# Fitting a helical minibinder to a charged sheet

A surface that mixes exposed aromatic rings with acidic and basic side chains poses a chemical problem: a partner has to cover the nonpolar patches without stranding the charges beside them. Here that surface is formed by strands and loops of a bacterial single-stranded DNA-binding protein, and the partner is an 85-residue helical minibinder. Every structure and outcome below is computed, and none is measured.

Target sequence: MAASLNKVTLIGNLGQDPEIRTFESGATLARFTLATNETYKNKSGELVKRTEWHNITMWRGLAEVAEKYLKKGNRVYVEGKIRSRTYEDNDKIMRKVYEIDVNDMIMLSGPNDSSGQGGQSQSSGGNSSSQYDQAPPSQNQAQDNSAEMDDDLPF

Starting binder: QSSKEKFIKEIENKGNAKEAAEKMLELAKSRGLLDPYGDEGEEALKVYIKKAVAKNFKKFVDDFEFLVEGRNAEEIRKEVLKVLQ

Here is the predicted structure of the unmutated complex.
């Protein structure tokens, strides 16, 4: 039987500071979202911007690097495998969730890019988020708990 | 949250933390809920069962919920209570 390939590569910006967990085994896990943007012309000739949100997981040494050096807004290259699971939401609807299990990362923004001094080096990264909400705005803990519901990930 | 805490207290009071942890892991595996993490997720939880999980049952449950989505974790906790009751 022929071998399969499961490989995803992404370049994008973190939507939130990494969520970090160290387990009793000693293994560390980091989770965060990554935004990728696309601009294209629709059939009417108008420029449309589309943002896709990806769920990223990293283990062990990569997770430790993420803990130390990654913050909301940082730009990274990641590559890994897509994995999925199915669950039933509160409304009894079956949902399929995809995550990227990363095995390689390259930081594309320096440690200082998201510091408060750096100001808004990317603010013009161009999105007036006028109709986007600030998708994963873990501005405080209470909000991010419920944010993983439906609004941010329109699967 | 309060449901998770009630579960923890009930299992600890009955003294069957190991059985509960084993069943929780079994259910999560059979339902594919750890698949996104490959082998790392299962191994992270197994270490509690190999060690004295009764001492760290709350941490096991917290780690379990972190890996398994909240509704799935809640459903598994309810099922474990039925089986052990």

At the start, binder helices 3 to 6 face the target, reaching from F23 and W59 across to R85, Y87 and N90. Each step makes one or more replacements in the incumbent, the best design so far, and is judged against it.

## Step 1: V47Q

Q: What happens when a valine in helix 4 becomes glutamine?

A: Predicted binding is essentially unchanged, and V47 stays. The valine rests against target loop residues E24 and S25, while glutamine touches only S25. This polar edge seems to tolerate either side chain.

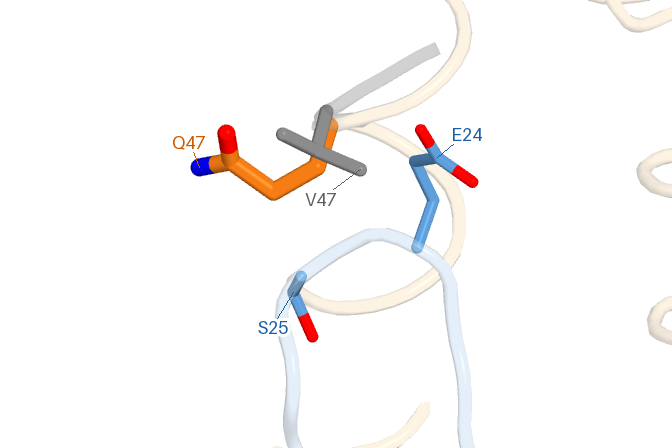
V47Q beside target E24 and S25, with the old side chain gray, the new one orange and target residues blue. In every panel, a dashed line is a polar contact in that particular model; the text follows the consensus of the predictions, so the two can differ.

## Step 2: E69I

Q: How does isoleucine fare in place of a loop glutamate?

A: It brings a predicted loss and is dropped. Binder E69 lies against target R85 and Y87 and forms a salt bridge with R85. The variant cannot be placed reliably on the target; a bulky, branched hydrocarbon may suit this loop or its charged surroundings poorly.

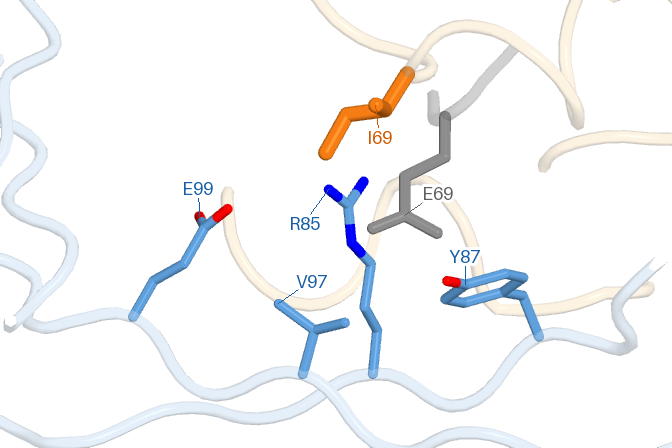
E69I with target R85, Y87, V97 and E99.

## Step 3: F66N

Q: What follows from exchanging a ring in helix 5 for a small amide?

A: The modelled interaction gets weaker, so F66 remains. Its ring sits among target E19, R21, L29 and R31, and its backbone hydrogen-bonds to R31. With asparagine, no dependable arrangement emerges. Long charged side chains have hydrocarbon stems, which probably join the leucine in making a seat for phenylalanine.

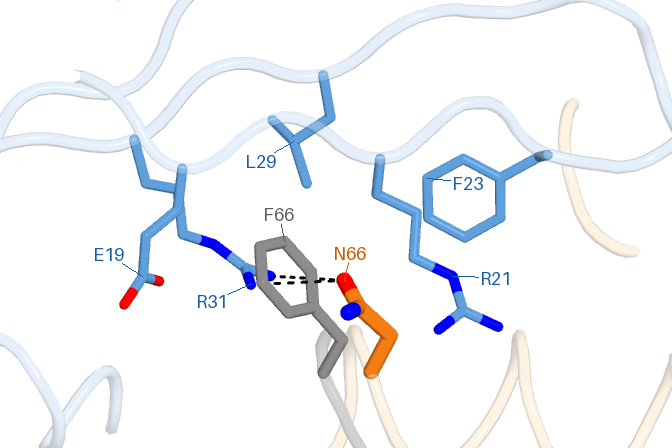
F66N among target E19, R21, F23, L29 and R31.

## Step 4: P36W+Y48K+F66A+R71N

Q: What does one replacement in each target-facing helix do?

A: Predicted binding is reduced, and the incumbent stands. Originally, binder P36 meets target S84, R85 and E99, binder Y48 meets E24, and binder R71 hydrogen-bonds along target E88 to N90. The variant has no trustworthy placement. Removing the F66 ring is a plausible cause, but the effects cannot be separated.

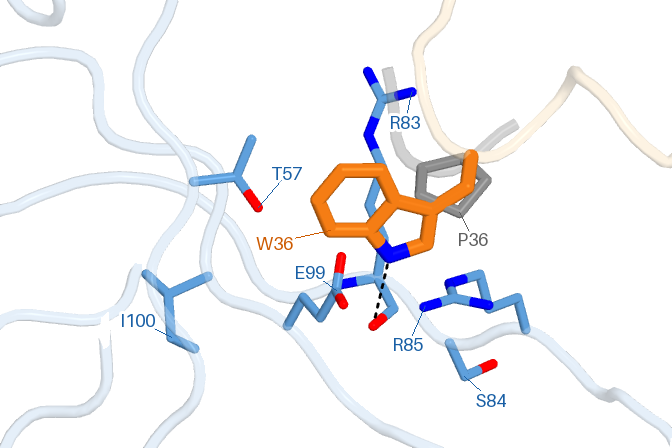
P36W with target T57, R83, S84, R85 and E99.

## Step 5: L33R+E43T+F66E+R71Y

Q: How does the binder respond when its charges are redistributed?

A: The set is predicted to diminish binding and is discarded. Binder L33 only grazes target R85 and T86, and binder E43 has no lasting partner. The new complex is too uncertain to read. Glutamate at binder position 66 would put an acid near target E19, though losing binder R71's hydrogen bonds could also matter.

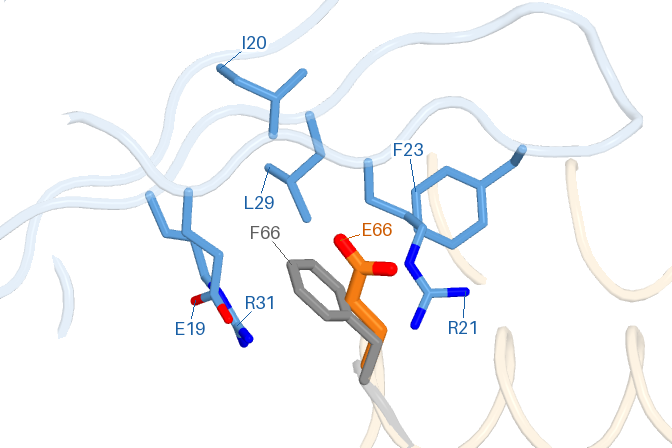
F66E, with the variant laid onto the earlier design's pose, near target E19, R21, L29 and R31.

## Step 6: P36I+D63Y+F66Y+L67Y

Q: What comes of three tyrosines in helix 5 and an isoleucine in helix 3?

A: The result is a predicted loss, and none is kept. Binder D63 forms a salt bridge with target R21 and, like binder L67, touches target F23. The variant finds no convincing position. The tyrosines remove a charge and may crowd this face, but no single replacement can be blamed.

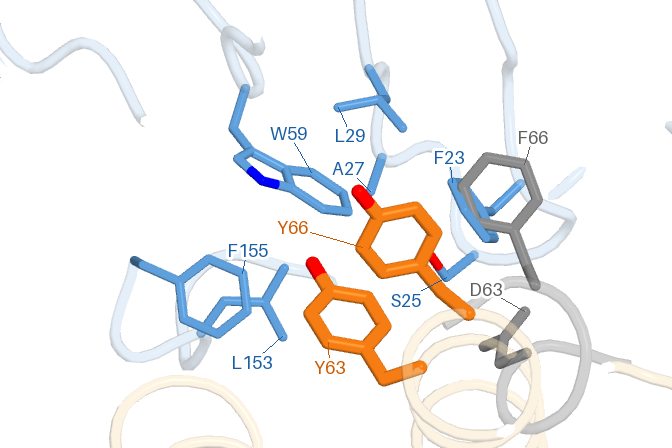
F66Y and D63Y with target residues including F23, S25, A27, L29 and W59.

## Step 7: A44V

Q: What is the effect of enlarging an alanine in helix 4 to valine?

A: Predicted binding is improved, and A44V enters the incumbent. Alanine touches target F23, whereas valine reaches both F23 and W59. Its two extra methyl groups probably fill space between the rings, covering nonpolar surface without burying a polar group.

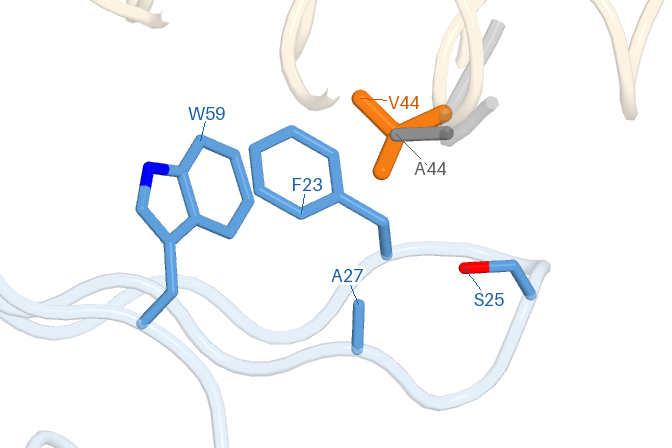
A44V with target F23, S25, A27 and W59.

## Step 8: L67E

Q: How does glutamate compare with leucine in helix 5?

A: It produces a large predicted loss, so L67 stays. In the incumbent, the leucine presses on target F23 while its backbone hydrogen-bonds to target R85. The variant yields no reliable complex. A carboxylate against an aromatic patch would presumably give up water and get little in return.

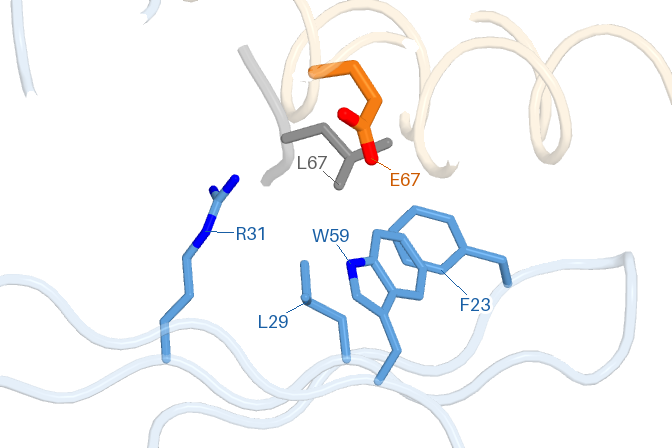
L67E with target F23, L29, R31 and W59.

## Step 9: L33I+E40Y+D63N+E69Q

Q: What if three acids become neutral and a leucine becomes isoleucine?

A: The modelled interaction gets much weaker, and the set is rejected. Binder E40, D63 and E69 pair with target R60, R21 and R85, respectively, while binder L33 now contacts target R85 and Y87. The variant's placement is unresolved. Losing those salt bridges together is a reasonable explanation, although none is tested alone here.

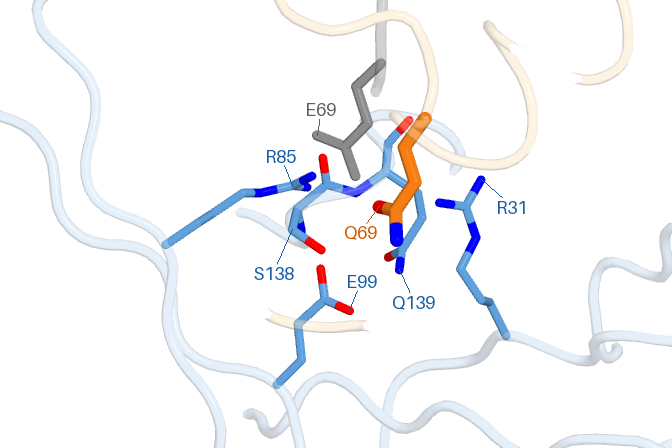
E69Q, with the variant overlaid on the earlier design's pose, near target R31, R85 and E99.

## Step 10: G38D+K51Y+F66Q+R71L

Q: What happens when two loop replacements accompany changes in helices 5 and 6?

A: Predicted binding falls sharply, leaving the incumbent in place. Binder G38 and K51 only brush target R83 and E24, respectively, and binder R71 now leans on target N90. No credible fit is found for the variant. Suspicion again falls on losing the F66 ring, without clearing the other replacements.

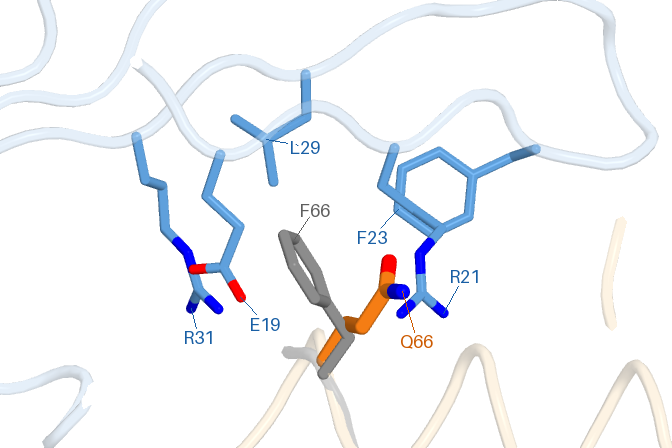
F66Q, with the variant superimposed on the earlier design's pose, among target E19, R21, L29 and R31.

## Step 11: P36W

Q: What does tryptophan in helix 3 do on its own?

A: It is predicted to diminish binding and is not retained. Proline contacts target S84, R85 and E99. Tryptophan keeps R85 and gains packing and a backbone hydrogen bond with target R83, but leaves S84 and E99. Binder L33 and L67 also lose their backbone hydrogen bonds to R85, suggesting that the large ring disturbs the wider fit.

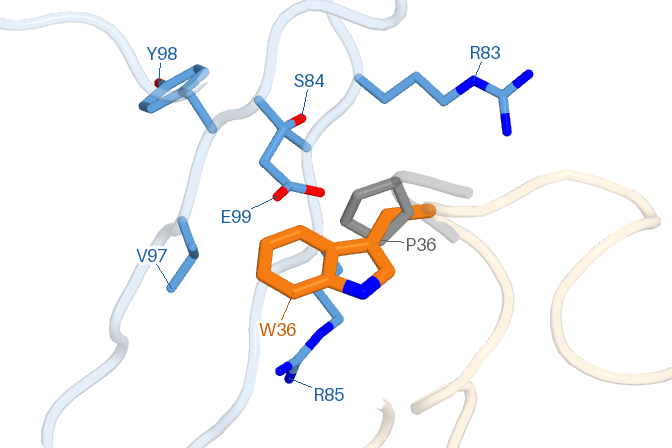
P36W beside target R83, S84, R85 and E99.

## Step 12: L67F

Q: How does an aromatic ring serve in place of this helix 5 leucine?

A: Predicted binding stays about level, and leucine is retained. Phenylalanine keeps target F23 and reaches W59, but lacks the backbone bond to R85. The binder shifts, gaining contacts with target R83, F23 and E88, while binder L33 loses its bond to R85 and binder Y37 lets go of R31 and W59. The exchanges appear to cancel.

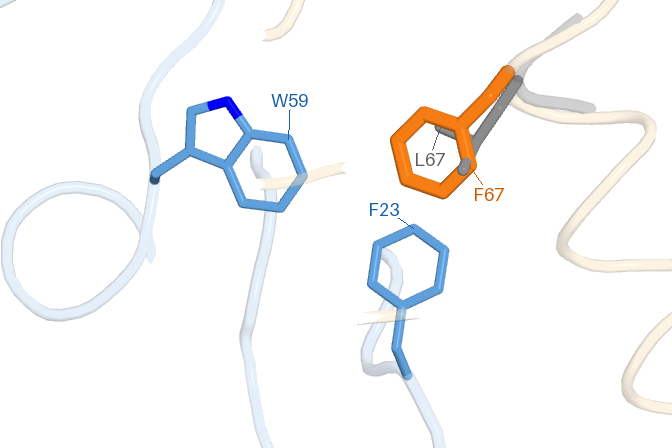
L67F, with the old binder laid onto the new pose, beside target F23 and W59.

## Step 13: R71E

Q: What does reversing a charge in helix 6 do?

A: It gives a large predicted gain, and R71E is carried forward. Arginine touches target N90; glutamate touches both D89 and N90, and binder Y48 gains a hydrogen bond to the backbone of target E24. Yet the new acid sits near the like charge of D89, so these contacts do not readily explain the size of the gain.

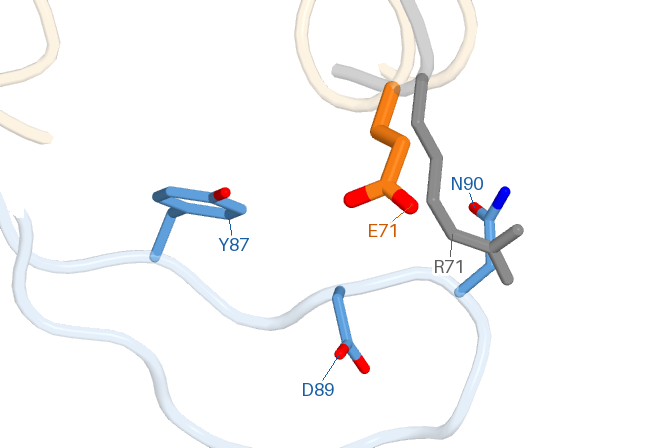
R71E with target Y87, D89 and N90.

## Step 14: P36V+G41A+E69G+V83E

Q: How do three compact residues fare alongside a new acid in helix 6?

A: The modelled interaction gets stronger, and all four join the incumbent. Binder V36 keeps proline's contacts with target S84, R85 and E99, and binder A41, like glycine, only skims target W59. Binder position 83 has no persistent contact either way.

Binder G69 gives up salt bridges to target R31 and R85, but also removes an acid from near target E99. Elsewhere, binder L33 gains packing with target Y87, and binder N56 a hydrogen bond to target E24. Credit cannot be assigned, but E69's salt bridges are evidently dispensable in this combination.

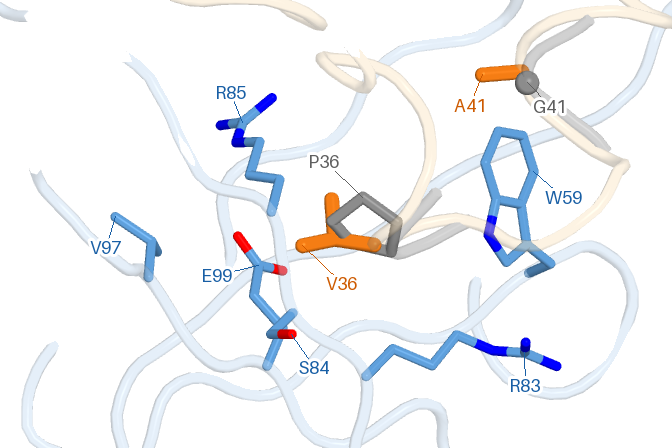
P36V and G41A with target W59, R83, S84, R85 and E99.

## Step 15: N56M

Q: What changes when an asparagine in helix 5 becomes methionine?

A: Predicted binding is reduced, so N56 stays. Its hydrogen bond to target E24 gives way to simple packing. Binder K51 picks up a salt bridge with E24, apparently without compensating. The amide, a hydrogen-bond donor, seems the better partner for this carboxylate.

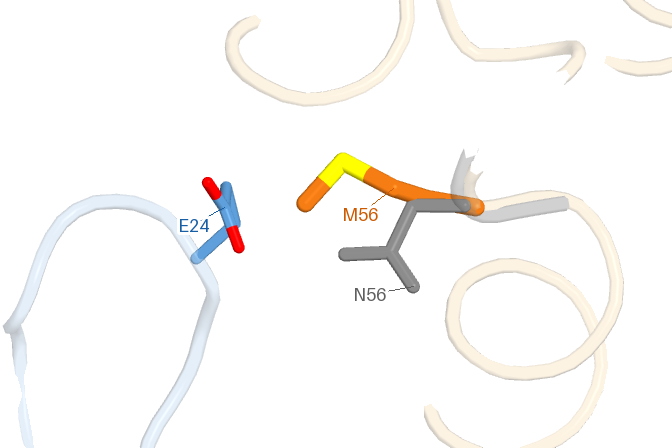
N56M beside target E24.

## Step 16: F66K

Q: How does lysine perform in place of the helix 5 phenylalanine?

A: A large predicted loss follows, and F66 is kept. The ring's contacts with target E19, R21, L29 and R31 give way to an ill-defined complex. Lysine lacks a broad, flat face, and its charge would probably be unwelcome between the arginines.

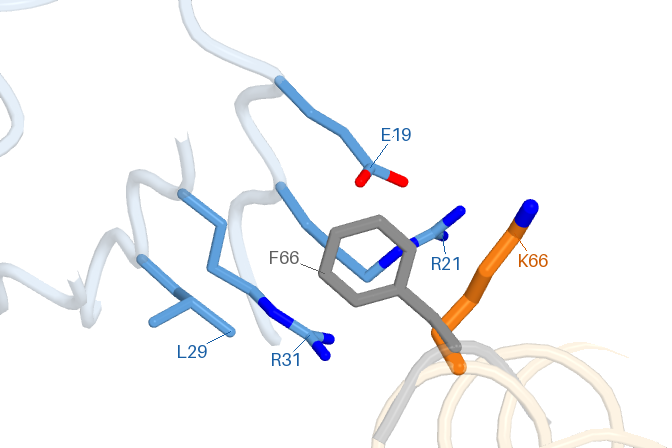
F66K among target E19, R21, L29 and R31.

## Step 17: N72P

Q: What does a proline do in helix 6?

A: The modelled interaction is much the same, and N72 remains. Both residues lie against target Y87. Binder V36 gains contact with target R83 as binder L33 loses target Y87, perhaps an even trade.

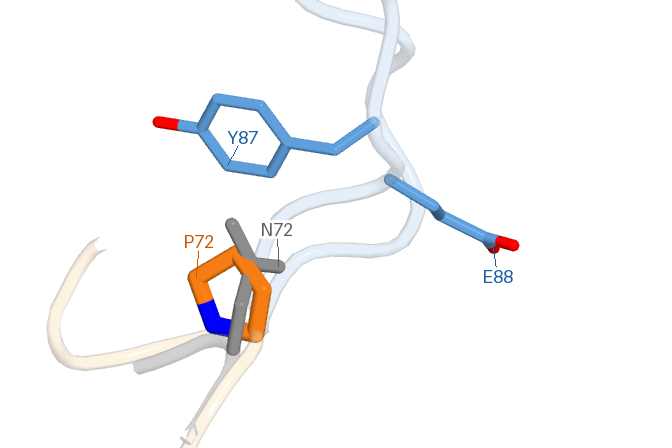
N72P with target Y87 and E88.

## Step 18: S30K

Q: What comes of turning a serine in helix 2 into lysine?

A: Predicted binding is effectively unchanged, so S30 stays. Neither side chain makes sustained contact with the target, which probably explains the indifference.

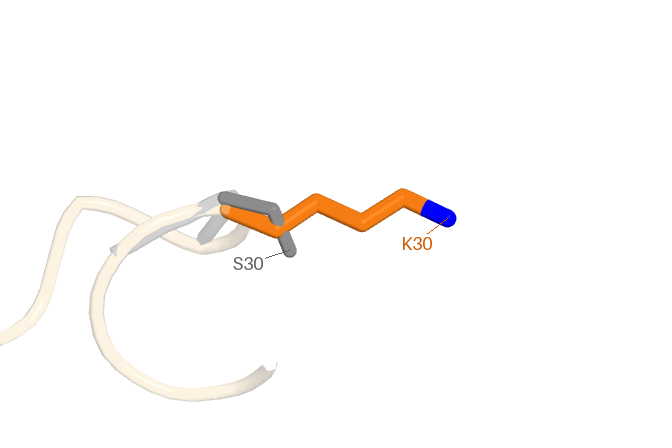
S30K, with no target residue close enough to be drawn.

## The resulting design

The best design overall carries P36V+G41A+A44V+E69G+R71E+V83E. Its predicted binding is greatly improved over the start, and its interface is modelled with confidence.

Final binder: QSSKEKFIKEIENKGNAKEAAEKMLELAKSRGLLDVYGDEAEEVLKVYIKKAVAKNFKKFVDDFEFLVGGENAEEIRKEVLKELQ

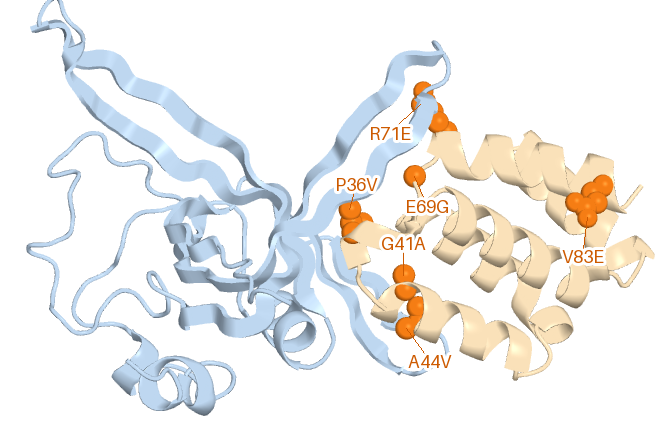
The whole final complex, with the target pale blue, the binder pale orange and side chains that differ from the start as orange spheres.

## What this target wants from a binder

The predictions favor a nonpolar center: binder F66 seated among target E19, R21, L29 and R31, binder L67 against target F23, and binder V44 spanning target F23 and W59. Phenylalanine is also tolerated at binder position 67, while position 36 suits a compact proline or valine.

Around that center, the favored design supplies polar partners. Binder N56 hydrogen-bonds to target E24, and E71, strongly preferred to arginine, to target N90. Binder E40 and D63 pair with target R60 and R21, and binder Y37 and Y48 combine packing with hydrogen bonds, although none of these four is tested alone.

The predictions argue against small polar or charged residues at binder position 66, an acid at 67, tryptophan at 36, methionine at 56 and isoleucine at 69. They favor filling space beside the target's rings modestly, while preserving the surrounding hydrogen bonds.